# Replacements in a minibinder against a Bacillus DUF3168 protein

The target is a DUF3168 domain-containing protein from Bacillus.

Target sequence: MKYMAYVEKIDELIEEAVTININGVVFTGFSTICPYKIEEGKSYPVILDITVFDDIEINEGIDGVKNLKKMDNSFKYRISGILNRWFIDAGIIIIDEDEIFLEHSEYFNKYVEIEVDRINIEFVKES

Starting binder sequence: HNISFYEILRRFSGLGVEFQAEVRKTNPTPEEYEELMDEFMEKAQDIFEEYKDQMTEKQKERYFRMMRIFRKKFERALEVLKQ

Computed backbone of the complex, before any changes:
Amino acid sequence: MKYMAYVEKIDELIEEAVTININGVVFTGFSTICPYKIEEGKSYPVILDITVFDDIEINEGIDGVKNLKKMDNSFKYRISGILNRWFIDAGIIIIDEDEIFLEHSEYFNKYVEIEVDRINIEFVKES
Amino acid sequence: HNISFYEILRRFSGLGVEFQAEVRKTNPTPEEYEELMDEFMEKAQDIFEEYKDQMTEKQKERYFRMMRIFRKKFERALEVLKQ
């Protein structure tokens, strides 16, 4: 799923850390591979995926609110949304490129909370 | 002496920072970009070989998963540069 992301901030020290706004959803993601120059105040097409270094922790949620919550002083996020094999729908689609969700089919089509080490932002081909 | 798996992954991530720095410095052609990609993958393999004996099988799987993800992202970025 491609989104148009407004680049609010590129971190002054960690150039890979980019704060973007997609349809009012604001979060700081990690972009290590970027094939073109990006600038604050401009919008670009992106795809979102995740990085999990350890075992993924998945818990059924209770309030049904889809969101992204930054965990203190880190790039870690708690993502709340509807899980399936291919992605989590947290109000925006965040893709599982590495098939991490595949072995957790008991949570498919359920509202869950997951913890990820990073939300990755891939800046893709301008159309 | 041993280092944590988290620190091994930080070394891998550091290769990404070095890669982007080299791309910015040299402004490579698609062919030169592909050479930098190959160097990245070789260095990532070298880190694996250096530390594999202190990794669990699950940690090895995660390391290779990260390599695969980066390879896919590199290939997509290369296609952007070819245009």

Every structure and binding outcome here comes from computation, not from experiment.

## R76->V

Let's talk about R76->V, which replaces an arginine on binder helix 3 that forms salt bridges with target E97 and E122. It is predicted to hurt binding severely, and the variant cannot be placed reliably on the target. The likely reason is that valine has neither the charge nor the reach to pair with these glutamates.

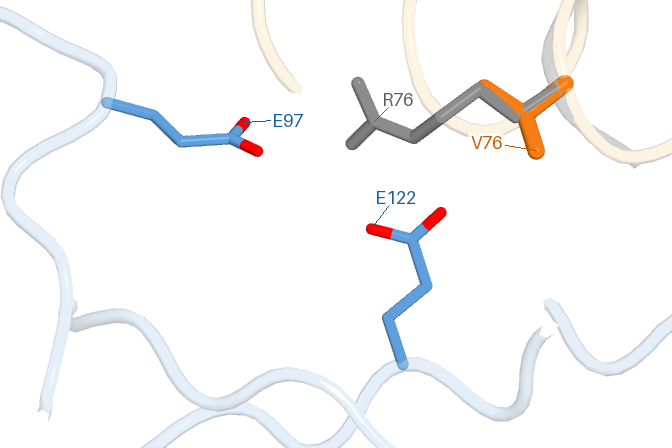
R76->V laid onto the earlier design's pose, with the old side chain in gray, the new one in orange and target E97 and E122 in blue. In every panel, a dashed line is a polar contact in that particular model; the text follows the consensus of the predictions, so the two can differ.

## R62->L

Binder R62, on helix 3, donates a hydrogen bond to the backbone of target F53. Introduced into the binder, R62->L gives a lower predicted affinity. The modelled binding position becomes uncertain. A leucine side chain cannot donate a hydrogen bond, which may account for the loss.

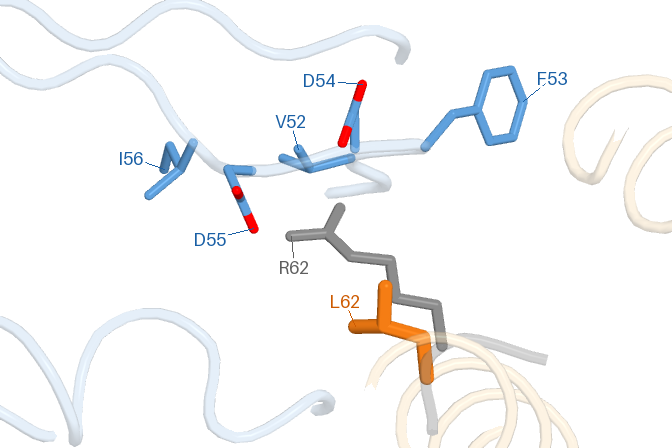
R62->L with target V52, F53, D54, D55 and I56.

## R76->M

This replacement puts methionine in place of the binder arginine paired with target E97 and E122. If R76->M is introduced, the computed verdict for binding is severe impairment, and no dependable complex emerges. Methionine retains much of arginine's length yet fares poorly like valine, which points to the missing charge.

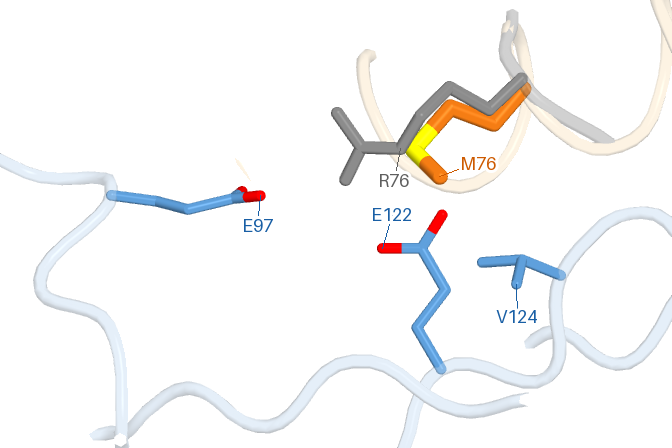
R76->M laid onto the earlier design's pose, with target E97, E122 and V124.

## I69->Y

Binder I69, on helix 3, rests against target D98. I69->Y is predicted to be about neutral for binding. The tyrosine hydrogen-bonds to target D49 and N120 and lies against D49 and E97. Elsewhere, binder Q20 meets target E16, and binder K72 and K73 form salt bridges with target E97. These added contacts bring no clear benefit, so the starting sequence remains the working design.

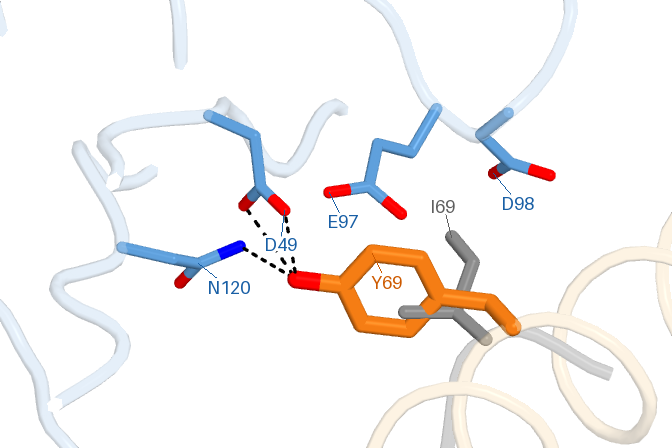
I69->Y with target D49, E97, D98 and N120.

## R62->V

Here valine replaces the binder arginine that bonds to the backbone of target F53. When R62->V is introduced into the working design, predicted binding is weakened. The placement is too uncertain to read contacts from. As with leucine, a nonpolar side chain seems a poor substitute for a long, charged hydrogen-bond donor.

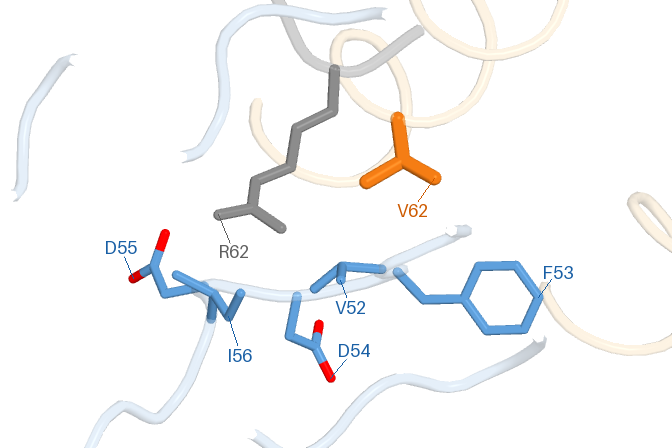
R62->V with target V52, F53, D54, D55 and I56.

## Q20->V + R62->Y + K73->W

Let's talk about Q20->V + R62->Y + K73->W. Binder Q20, on helix 1, grazes target T32, I33 and C34. On helix 3, binder R62 bonds to the target F53 backbone, while binder K73 lies against target I33 and pairs with D49.

The combination is predicted to hurt binding greatly and yields no trustworthy arrangement. Removing positive charges beside an acidic surface could be responsible, as could the bulky rings, but no single replacement can be blamed.

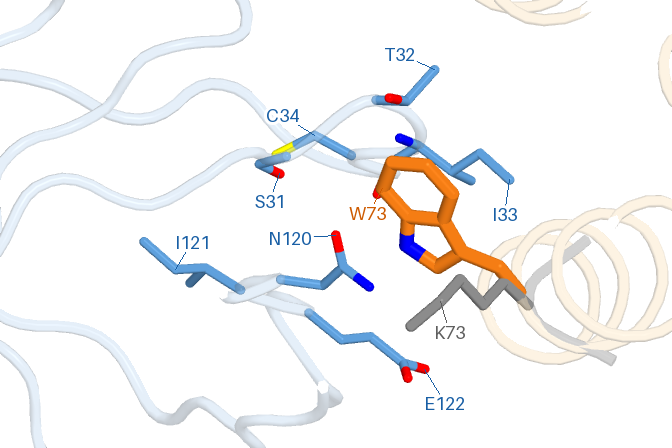
K73->W laid onto the earlier design's pose, with target residues including T32, I33, N120 and E122.

## Q83->E

Q83, the binder's last residue, sits in a loop against target K125. Introduced into the binder, Q83->E leaves predicted affinity roughly conserved. The glutamate only brushes that lysine despite their opposite charges, perhaps because a chain end is too mobile to hold a salt bridge. The working design keeps Q83.

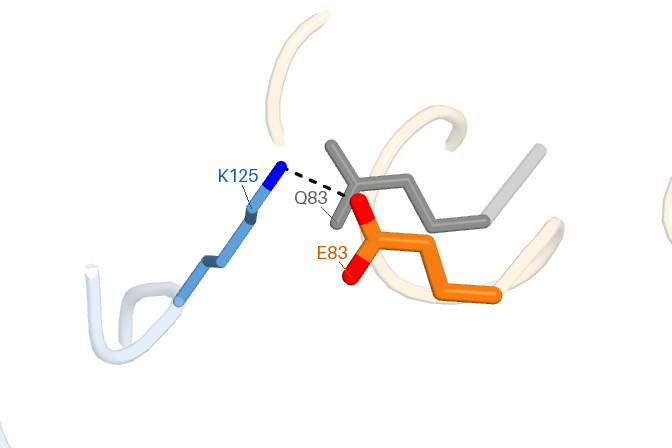
Q83->E with target K125.

## R68->E + R76->S + V80->A

On binder helix 3, R68 has no lasting target contact, R76 pairs with target E97 and E122, and V80 sits against target P35, Y36 and K125. If R68->E + R76->S + V80->A is introduced, the prediction for binding is a large impairment. The modelled complex is unreliable. Losing R76 would fit the earlier results at that position, though the added acid and the smaller alanine may contribute.

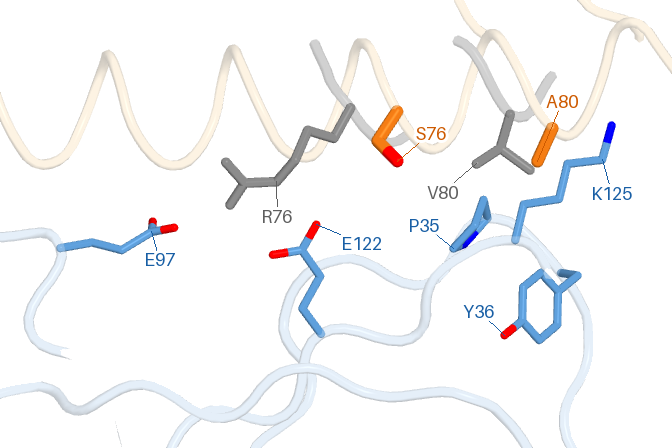
V80->A and R76->S with target P35, Y36, E97, E122 and K125.

## R10->M

Binder R10, on helix 1, makes no consistent contact with the target. R10->M is favorable for predicted binding and enters the working design. The methionine settles against target F53, and binder Y6 gains contact with target D54. A flexible nonpolar side chain probably suits the phenylalanine ring better, and removing a positive charge near target R118 may also help.

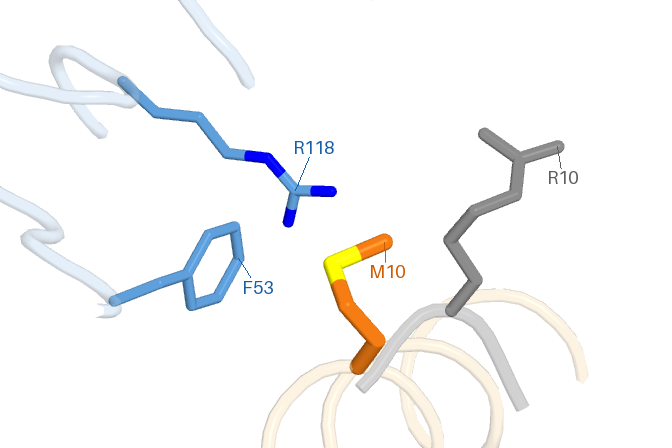
R10->M with target F53 and R118.

## Y6->K

Binder Y6, a turn away on helix 1, now touches target F53 and D54. When Y6->K is introduced into the working design, modelled binding is greatly improved. The lysine keeps both contacts and adds a salt bridge with target D54. Its hydrocarbon stem can apparently do the packing while its charged tip complements the aspartate. K6 is carried forward with M10.

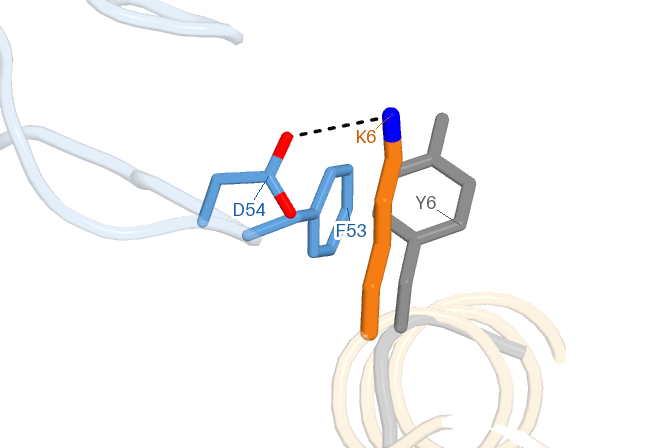
Y6->K with target F53 and D54.

## V80->Y

Let's talk about V80->Y, near the end of binder helix 3, where valine contacts target P35, Y36 and K125. It is not predicted to change binding appreciably. Tyrosine meets the same residues, suggesting that this patch has room for a ring but gains little from one. V80 stays.

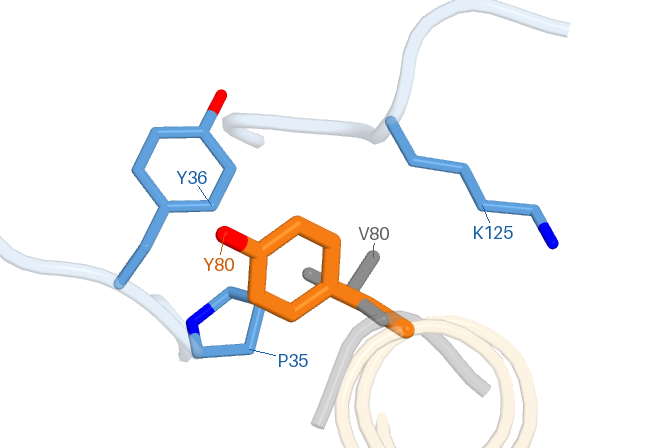
V80->Y with target P35, Y36 and K125.

## M66->Q

Binder M66, on helix 3, makes only glancing contact with target D98. Introduced into the binder, M66->Q gives an improved computed affinity. The glutamine hydrogen-bonds to that aspartate, while a salt bridge that binder K73 has by now made with target E122 is lost. An amide is a more natural partner for a carboxylate than a thioether is, which likely explains the gain. Q66 joins the working design.

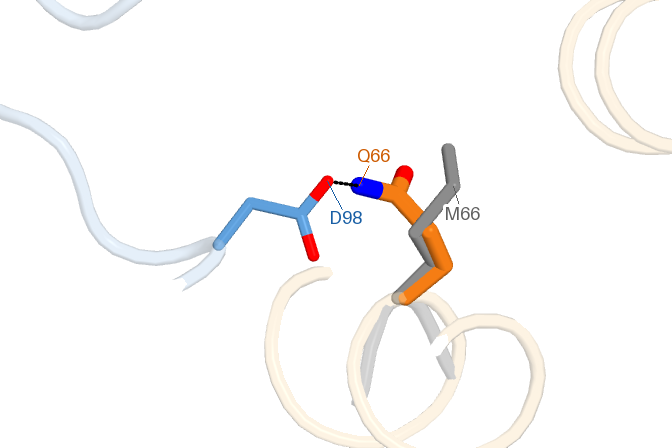
M66->Q with target D98.

## I69->Y with K6, M10 and Q66 present

In the current working design, I69 lies against both E97 and D98 of the target. If I69->Y is introduced now, the predicted verdict for binding is strong impairment.

The tyrosine again hydrogen-bonds to target D49 and N120 and contacts E97, and binder K73 gains salt bridges with target E97 and E122. However, binder Q66 loses its hydrogen bond to target D98, and binder R65 loses both its contact with target D98 and its salt bridge with E99. The ring may disturb a network that now includes Q66, which would explain why a once neutral replacement becomes costly. I69 is retained.

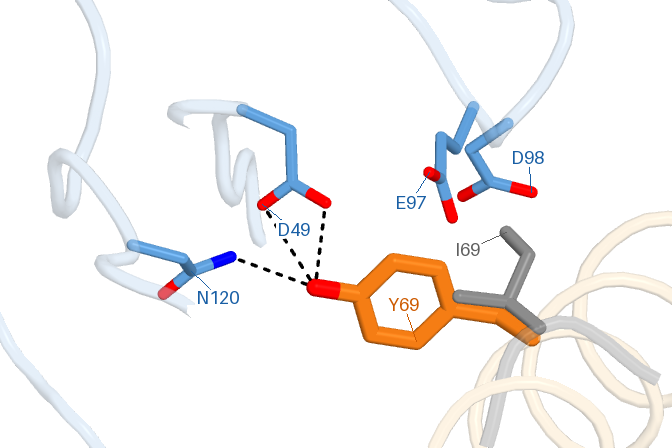
I69->Y with target D49, E97, D98 and N120.

## V17->N

Binder V17, on helix 1, nestles against target E16 and F30. V17->N is predicted to be unfavorable for binding. Asparagine still meets target E16 but no longer F30. A polar amide is probably a poorer match for that ring, and the working design keeps valine.

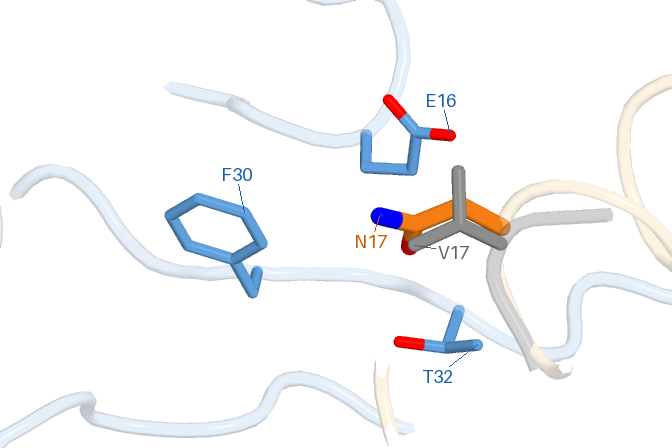
V17->N with target E16, F30 and T32.

## R62->M

Binder R62 now hydrogen-bonds to the backbone of target V52 and forms a salt bridge with target D98. When R62->M is introduced into the working design, predicted binding is sharply weakened.

Methionine leans on target F53, and the binder shifts. Binder V23, R24 and F70 gain contacts with target P35, Y36 and T32, respectively. Binder Q20 and R24 lose their packing with target T32 and E15, and binder K58 loses its salt bridge with target E103. Together with the leucine and valine variants, this suggests that arginine's charged tip helps hold the binder in position. R62 stays.

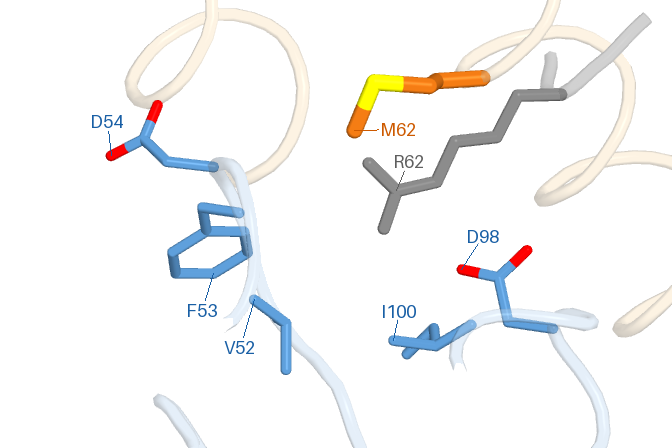
R62->M with target V52, F53, D54, D98 and I100.

## I69->M

Let's talk about I69->M, which replaces the binder isoleucine lying against target E97 and D98. It is expected to hurt binding. Methionine keeps only the contact with target E97, although binder K73 gains salt bridges with target E97 and E122. Like tyrosine, it gives up contact with target D98, which may matter more in this working design than at the start. The replacement is not kept.

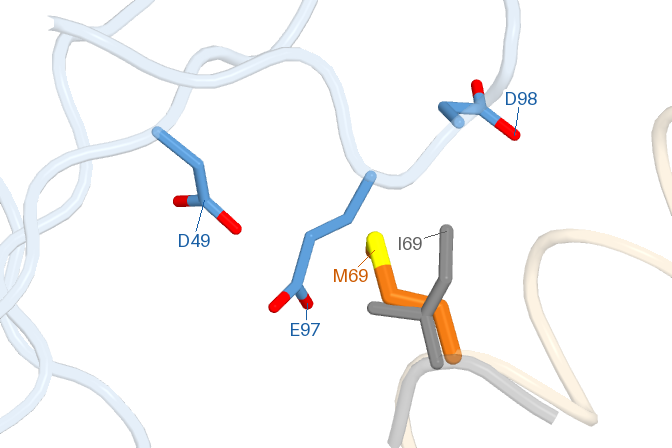
I69->M with target D49, E97 and D98.

## G16->V + F70->V + F74->Q

Binder G16, on helix 1, scarcely reaches target T32, while binder F70 and F74, on helix 3, press on target I33. Introduced together, G16->V + F70->V + F74->Q give an improved predicted affinity, and all three are kept.

Binder V16 fits against target T32 and I33, and binder F19 gains contact with I33, which the new V70 and Q74 only skim. Binder Q20, K73 and V80 lose packing with target C34, I33 and Y36, respectively. Helix 1 appears to take over the covering of target I33 from helix 3, but no variant separates the effects of these replacements.

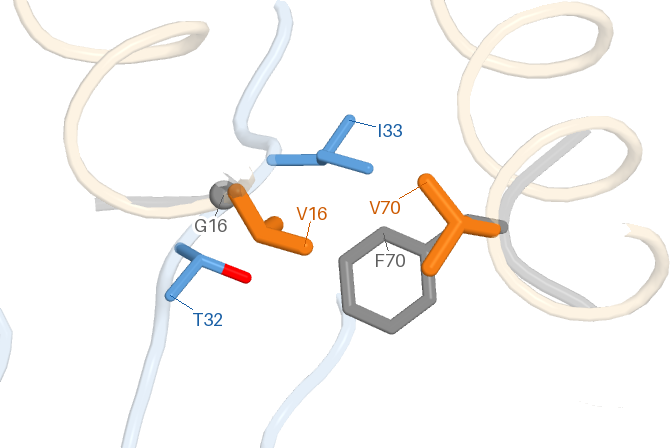
G16->V and F70->V with target T32 and I33.

## Y6->K + R10->M + G16->V + M66->Q + F70->V + F74->Q

The working design with these replacements is the best of the series. It is predicted to bind far better than the start, and its interface is modelled with confidence.

Final binder sequence: HNISFKEILMRFSGLVVEFQAEVRKTNPTPEEYEELMDEFMEKAQDIFEEYKDQMTEKQKERYFRQMRIVRKKQERALEVLKQ

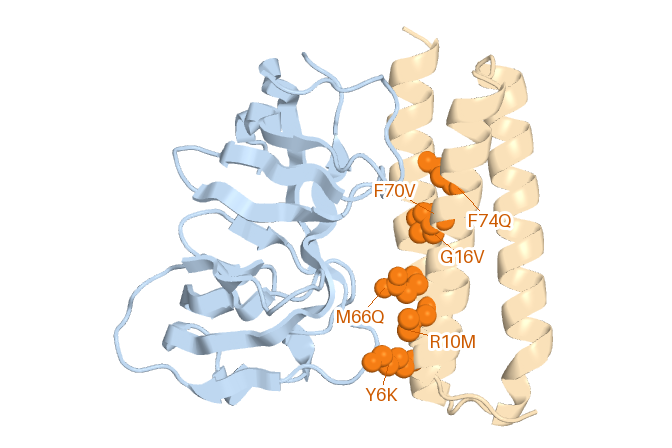
The whole final complex, with the target in pale blue, the binder in pale orange and side chains that differ from the start as orange spheres.

## What this target wants from a binder

The predictions favor positive charges and hydrogen-bond donors along binder helix 3, facing the target's acidic residues. The evidence is strongest for binder R62, which engages target D98 and the V52 backbone, and binder R76, which pairs with target E122 in the final complex. Around target D98, glutamine is favored at binder position 66 and isoleucine at 69. Binder K58, R65 and K73 also form salt bridges, though none is tested alone.

On helix 1, the predictions favor lysine at 6 beside target D54, and nonpolar side chains at 10 and 17 against target F53 and F30. Valine at binder position 16, over target T32 and I33, is favored as a set with binder V70 and Q74. Positions 80 and 83 tolerate the single replacements tried without benefiting.

The predictions argue against uncharged side chains at binder positions 62 and 76, asparagine at 17, and tyrosine or methionine at 69 once K6, M10 and Q66 are present. Extra hydrogen bonds or salt bridges do not by themselves improve predicted binding, especially when they come at the expense of contacts with target D98.